The target is the glycine cleavage system transcriptional repressor from Methylomonas, possibly a single domain of it.

Target sequence: MQLAITVLGNKTDGFIAEMLSAISACHCSVLEFRTSNLTEITSAYAVIDGNWNHVAKLEGLLEIMRTRFQVQIIFFRPQESPPVSMPNEGVPYTLETISMEKKDLLFALTSFLLDRGIFIDEINANLHPAMLFDNQIFSSRFTLLVPPDVRILSLREEFMDFCDNLNIDAILEPIKR

Starting binder sequence: SLEEFAEEMFDRYGLKDPEIRESVKSLLEHIYNTIFGSKDSGWSEEQMARFFERIVKVFAEEERR

Predicted structure:
């Protein structure tokens, strides 16, 4: 059986390591795991697989960790459904941007991509405060899956024009591994 | 070097205040370390230099206000 686990809380040391140790100790397998080093926040997402008894034991261990690390933990049991799949034949790309802070930039970027049928796997974005004149620098990184019917040279030209109109610096490159 | 590049841009765009110049160097170093300086970064030196030049130009304009 599968169990999805989401963790959110104040930044704390050692939680991720203990979470992974608990999964192993309960004889569960990790199917997917994501964590990010967000400023002042602990965040993790996992999908694990195990038998009913092992998953129940893991839930119990993680409940104890909730209090000890003062984090929120949400358990979700996926329903049996059609597989959620990435495009099987798409090419993975990285899209990165850097600019002075702009209103709604992530919305504009996602709209550009979705309007062209691009699958967005992951988005990471950060404000980098400047200590001068209230100026802030914004950076983003997207992991994309570009369908085979999308002409990449046309996509790159349209993307560069889009970025020029917004006065942002960007790259769009295939993921090499 | 990043410091030499910054000093050239400061002179080019007329950024004069020593405290502002030092703060901009710190900002450029931070951006280099977090974004451009990654071993696997896809950013070219030209792209990095263009962005850093834009930053210096913005702060030079703000100083003149």
């Amino acid at each position: 059986m599968q169990l999805a686990i989401t963790v959110l809380g104040n930044k704390t040391d050692g939680f991720i390591a203990e979470m992974l140790s608990a999964i192993s100790a309960c004889h569960c397998s990790v199917l997917e795991f994501r964590t990010s080093n967000l400023t002042e926040i602990t965040s993790a997402y996992a999908v694990i697989d195990g038998n009913w008894n092992h998953v129940a034991k893991l839930e119990g261990l993680l409940e104890i960790m909730r209090t000890r690390f003062q984090v929120q933990i949400i358990f979700f049991r996926p329903q049996e459904s059609p597989p959620v799949s990435m495009p099987n034949e798409g090419v993975p790309y990285t899209l990165e941007t850097i600019s002075m802070e702009k209103k709604d930039l992530l919305f504009a970027l996602t709209s550009f991509l979705l309007d062209r049928g691009i699958f967005i796997d992951e988005i990471n974005a950060n404000l980098h405060p400047a200590m001068l004149f209230d100026n802030q620098i914004f950076s983003s990184r997207f992991t994309l899956l570009v369908p085979p019917d999308v002409r990449i040279l046309s996509l790159r030209e349209e993307f560069m024009d889009f970025c020029d109109n917004l006065n942002i610096d960007a790259i769009l490159e295939p993921i090499k591994r | 070097s990043l410091e030499e590049f910054a000093e050239e841009m400061f002179d080019r765009y007329g950024l004069k205040d020593p405290e502002i110049r030092e703060s901009v160097k710190s900002l450029l170093e931070h951006i280099y370390n977090t974004i451009f300086g990654s071993k696997d970064s896809g950013w070219s030196e030209e792209q990095m230099a263009r962005f850093f030049e834009r930053i210096v130009k913005v702060f030079a304009e703000e100083e003149r206000r």

Every structure and every effect on binding described here is predicted by computation, not measured.

Does I35L+W43R+R50N damage the starting design's modelled interface? Binder Ile35 touches target Ile98 and Ser139, while binder Arg50 has no regular partner. The binder's loop residue Trp43 hydrogen-bonds to target Glu96 and lies against Thr97, Ile98, Asp169, Ala170 and Ile171. Yes, binding likely suffers badly, so the starting design remains the template, the best so far, on which each trial builds. The variant cannot be placed reliably on the target. Losing the broad indole ring is a plausible cause, though the mutations cannot be separated.

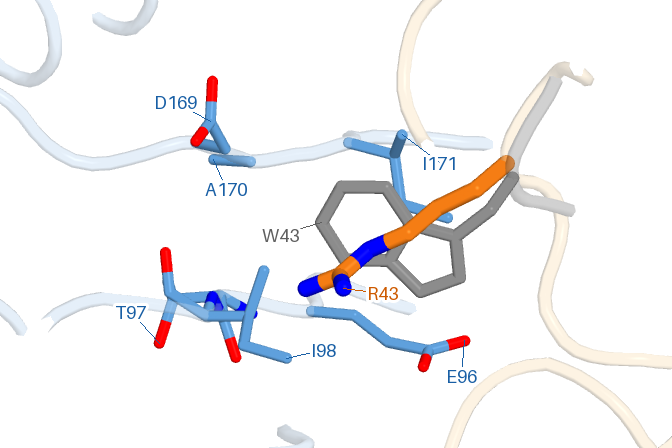
W43R overlaid on the template's pose near target Glu96, Ile98 and Ile171, with the old side chain gray, the new one orange and target residues blue. Each close-up shows one of several predicted models, with close polar atoms joined by dashes; some don't hold up in repeat predictions, and the text doesn't count them.

Where would you sort E19A: stronger binder, weaker binder or no change? Glu19, in the binder's second helix, makes no lasting target contact. The prediction is essentially no change, and the template stays. Alanine makes none either, so this position probably contributes little to the interface.

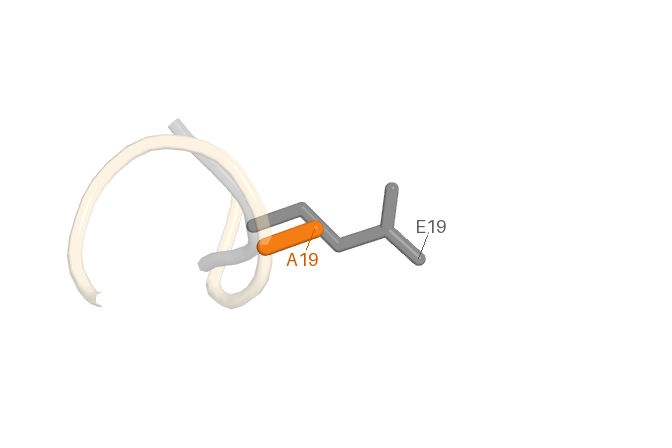
E19A, with no target residue close enough to be drawn.

How does I31Y+W43Y+R54F compare with the template in predicted affinity? Besides Trp43, this trial replaces binder Ile31, which touches target His128 and Ile137, and binder Arg54, which forms a salt bridge with target Asp169 and a hydrogen bond to the Asn167 backbone. It falls far short, with no dependable placement. Tyrosine may crowd the space at 31 or cover too little at 43, but neither idea is tested alone.

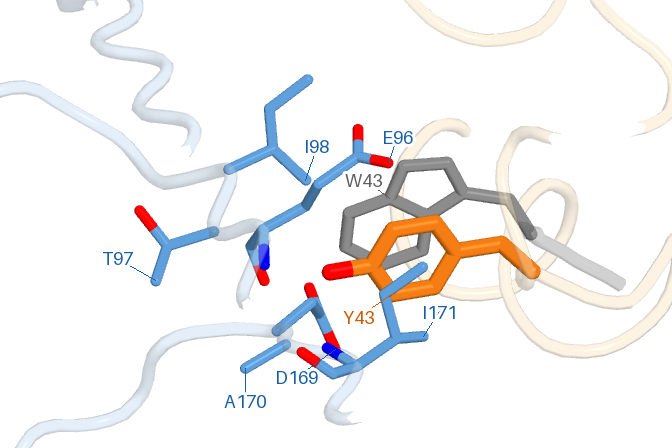
W43Y overlaid on the template's pose near target Glu96, Ile98 and Ile171.

Does R54Y by itself harm the interface? It removes the third-helix arginine that bonds to target Asp169 and Asn167. No, it likely benefits binding, and the variant becomes the template. Binder Tyr54 hydrogen-bonds to target Asn167 and rests against Met100, which binder Val58 now touches too. Covering the methionine's nonpolar side chain may be worth more than the salt bridge, since charged groups pay a price for leaving water.

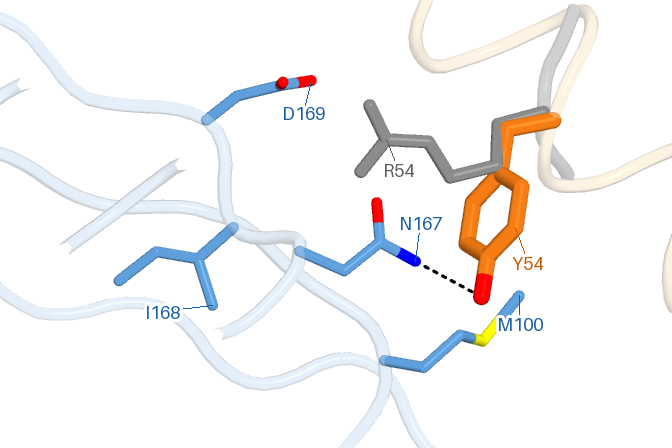
R54Y with target Met100, Asn167, Ile168 and Asp169.

Is I20R+F36A+V58Y a stronger binder, a weaker one or neither? Binder Ile20 touches target Leu132 and Phe133, binder Phe36 meets target Ile98, and binder Val58 meets target Met100. It is predicted to be much weaker, and its position on the target is uncertain. Three nonpolar contacts are disturbed together, by added charge, lost bulk and added bulk, and any of these could be responsible.

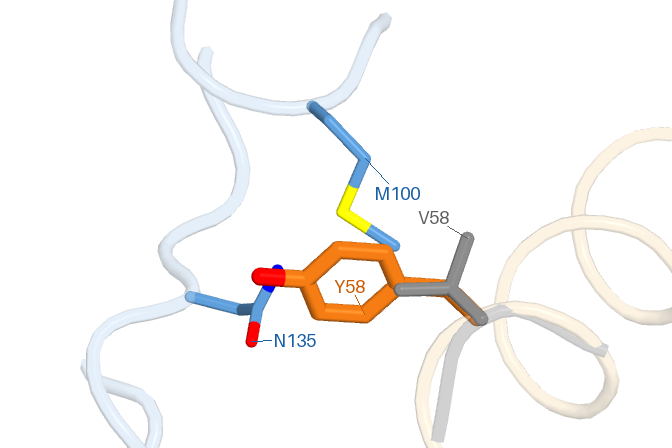
V58Y overlaid on the template's pose near target Met100 and Asn135.

How does S23E measure up to the template? Ser23, in the binder's second helix, sits against target Leu132. The two match closely in predicted affinity, so the mutation is not kept. Glutamate touches the same leucine, perhaps using its methylene groups while its charge stays in water.

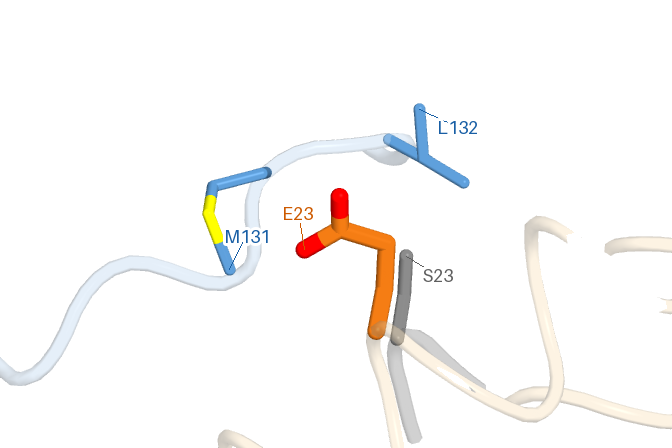
S23E with target Met131 and Leu132.

Would F51Y+F59L+E62K hurt the interface? All three sit in the binder's third helix. Phe51 contacts target Ile98, Ser99 and Ile137; Phe59 contacts target Leu132, Phe133 and Asn135; and Glu62 contacts target Phe133. Yes, binding likely suffers severely, and no trustworthy complex emerges. Altering two aromatic contacts while reversing a charge leaves several possible explanations.

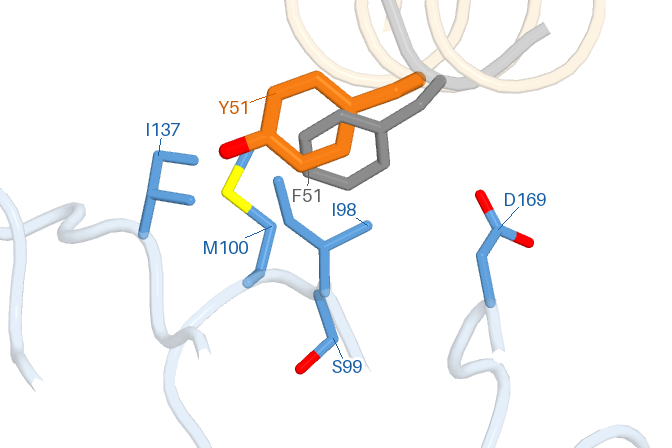
F51Y overlaid on the template's pose near target Ile98, Ser99 and Ile137.

Which bin suits I31S: stronger, weaker or unchanged? Binder Ile31 reaches from the second helix to target His128 and Ile137. Far weaker, the prediction says, and this single mutation is enough to leave the binder without a reliable position. Small, polar serine probably cannot replace the close nonpolar fit of isoleucine, which may also brace the binder's own helices.

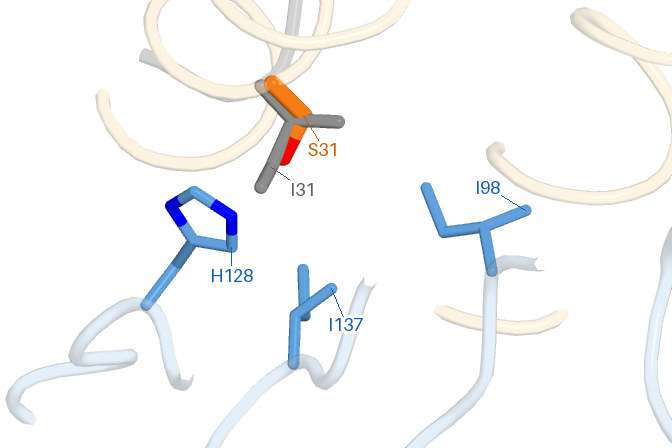
I31S with target Ile98, His128 and Ile137.

How does F36L+G42K+F59W fare against the template? Binder Phe36 touches target Ile98, and the binder's loop residue Gly42 grazes target Ile171. Binder Phe59 lies against target Leu132, Phe133 and Asn135. Its predicted affinity falls well short.

There are contacts to examine this time. Leu36 retains target Ile98, Lys42 touches target Glu173 and hydrogen-bonds to the Pro174 backbone, and Trp59 meets target Met100, Ala130 and Phe133. Binder Ser41 and Arg50 gain polar links to target Glu96 and Asp169, and binder Ile35 reaches target His128. However, binder His30 loses its hydrogen bond to that histidine, binder Ile31 parts from it, and binder Ile55 leaves target Ile137. The binder may have shifted, trading central contacts for less useful ones.

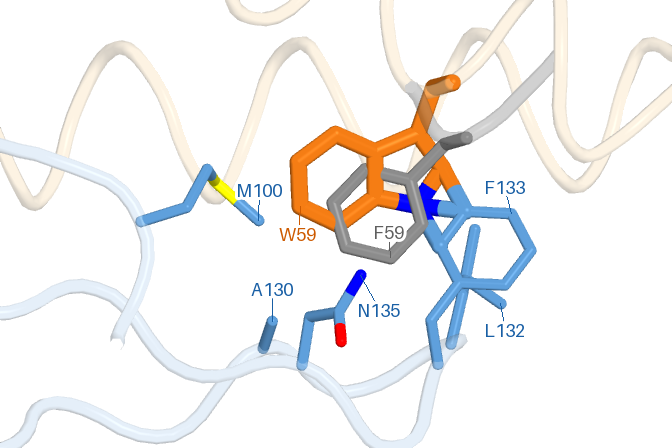
F59W with target Met100, Ala130, Leu132, Phe133 and Asn135.

Does V24P+H30F+Q47E impair the interface? Binder His30 rests on target His128 and hydrogen-bonds to it. Binder Val24 only brushes target Leu132, as binder Gln47 does target Ala170 and Ile171. Yes, binding likely suffers greatly, and the binder's placement becomes unclear. Proline lacks the backbone NH that a helix needs and could distort the second helix, although the other mutations may contribute.

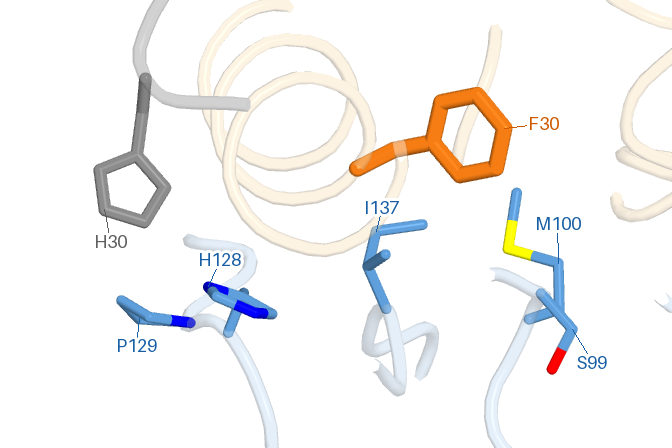
H30F overlaid on the template's pose near target His128, Pro129 and Ile137.

Would you class H30R as stronger, weaker or the same? Here the only residue replaced is binder His30, the hydrogen-bonding partner of target His128. Predicted binding is about the same, and the template stands. Arginine bonds to the backbone of target Pro129 instead, while binder Ile35 picks up target His128. One polar contact seems able to substitute for another here.

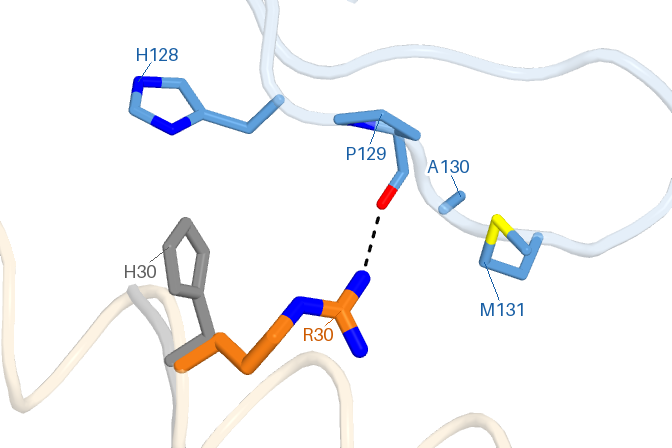
H30R with target His128, Pro129, Ala130 and Met131.

Where does I31H+I35N+W43E stand relative to the template? Binder Ile31 touches target His128 and Ile137, binder Ile35 touches target Ile98, and binder Trp43 spans the patch from target Glu96 to Ile171. It falls far below in predicted affinity, with no convincing docked arrangement. Polar groups replace hydrophobic ones throughout, and Glu43 would bring negative charge toward target Glu96 and Asp169. Both effects could matter.

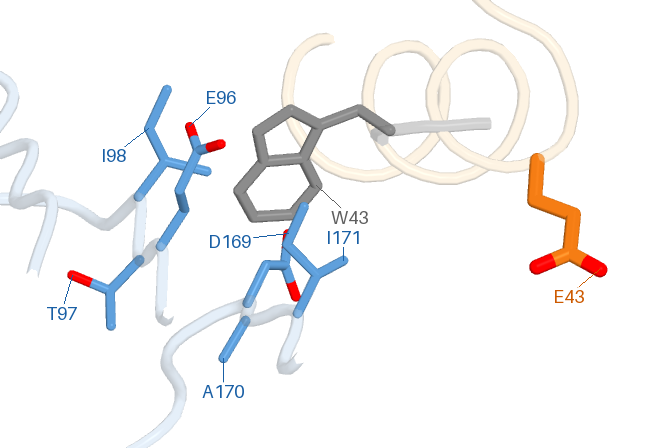
W43E overlaid on the template's pose near target Glu96, Ile98 and Asp169.

Does F51Y alone damage the interface? It adds a hydroxyl to the binder ring that contacts target Ile98, Ser99 and Ile137. Yes, binding likely suffers heavily, and again the binder cannot be positioned with confidence. The site may lack room for the hydroxyl or a partner for it to bond with. This mutation could by itself account for the result of F51Y+F59L+E62K.

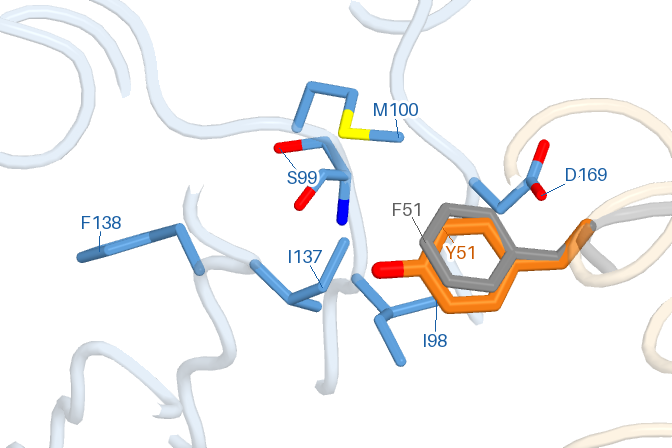
F51Y overlaid on the template's pose near target Ile98, Ser99, Ile137 and Phe138.

Is E62D stronger, weaker or unchanged? Glu62, near the end of the binder's third helix, leans on target Phe133. It is predicted to be weaker. Aspartate holds no steady contact, and binder Phe59 loses target Asn135. With the same charge but one methylene fewer, the side chain is probably too short to reach the ring.

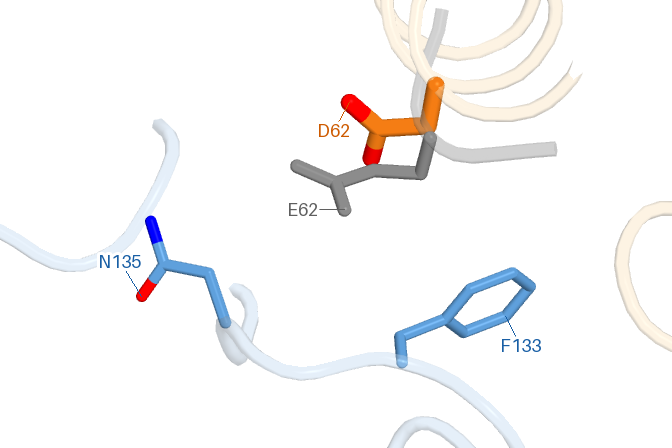
E62D with target Phe133 and Asn135.

How does S38R+V58S+E62Q compare with the template? The binder's loop residue Ser38 has no regular partner, binder Val58 touches target Met100, and binder Glu62 touches target Phe133. It outperforms the template in predicted affinity and takes its place.

Gln62 hydrogen-bonds to the backbone of target Leu132 and Asp134 and lies against Phe133 and Asp134. Ser58 also meets target Phe133. Binder Ser23 exchanges its contact with target Leu132 for a hydrogen bond to the Met131 backbone, and binder Phe59 loses target Asn135. Glutamine keeps glutamate's reach and can donate hydrogen bonds, which may suit this target loop, but no mutation can be credited individually. Arg38 sits near the like charge of target Arg141, which offers no explanation for the gain.

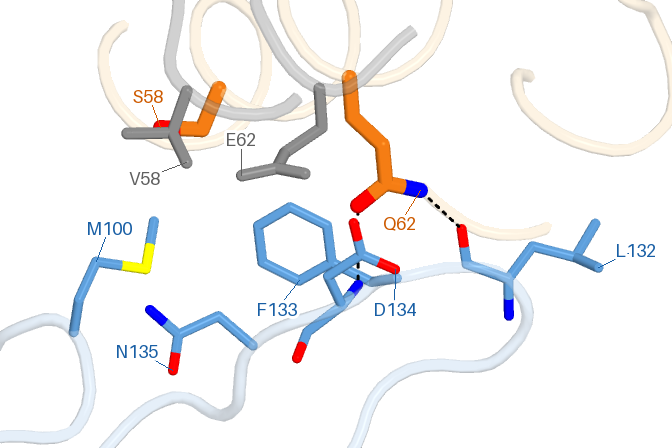
E62Q and V58S with target Met100, Leu132, Phe133, Asp134 and Asn135.

Does H30F+T34Y+Q62L harm this interface? Binder His30 hydrogen-bonds to target His128, which binder Thr34 just skims, and binder Gln62 bonds to the backbone of target Leu132 and Asp134. Yes, binding likely suffers greatly. Phe30 and Leu62 still touch target His128 and Phe133, respectively, but their side chains cannot make those bonds, and Tyr34 finds no lasting partner. Binder Ile20 gains target Phe133, while binder Ser23 reverts from its Met131 bond to touching target Leu132. Binder Ile31 and Ser58 lose target His128 and Phe133. The missing hydrogen bonds are a plausible cause, though not an isolated one.

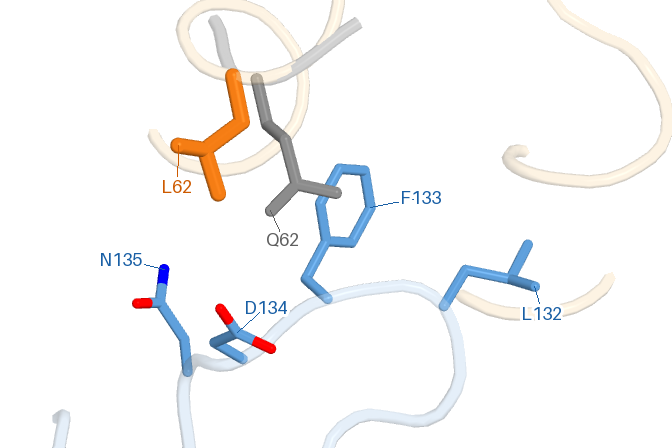
Q62L with target Leu132, Phe133, Asp134 and Asn135.

The best design overall carries S38R+R54Y+V58S+E62Q. Its modelled interface is confident, and it is predicted to bind far better than the starting design.

Final binder sequence: SLEEFAEEMFDRYGLKDPEIRESVKSLLEHIYNTIFGRKDSGWSEEQMARFFEYIVKSFAEQERR

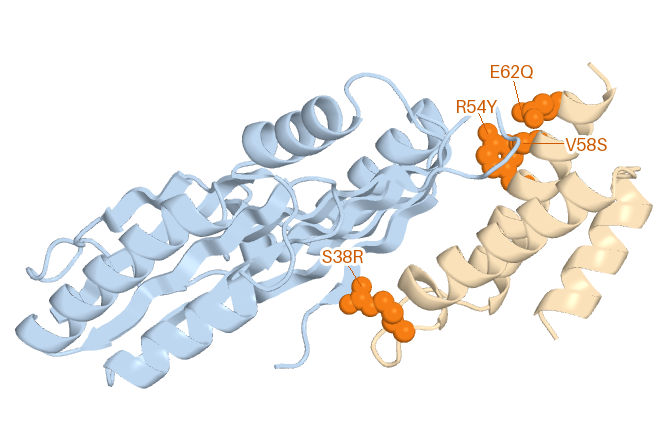
The whole final complex, with the target pale blue, the binder pale orange and side chains that differ from the start as orange spheres.

Against this target, the predictions favor a closely fitted hydrophobic center over the strand residues Ile98 and Ile137. Binder Ile31 and Phe51 have the clearest support, with Leu27, Ile35, Phe36 and Ile55 completing that surface. Binder Trp43 covers a broad neighboring patch and looks worth keeping, although it was only replaced alongside other residues.

Around this center, the predictions favor tyrosine at binder position 54 against target Met100, and a hydrogen-bonding histidine or arginine at 30. The target loop around Phe133 appears to suit phenylalanine at binder position 59 and a long polar side chain at 62, with glutamine in the best combination. Binder positions 19 and 23 tolerate the substitutions tried. The predictions argue against serine at 31, tyrosine at 51 and aspartate at 62, and, less directly, against making the center polar or exchanging hydrogen-bonding side chains at the rim for purely hydrophobic ones.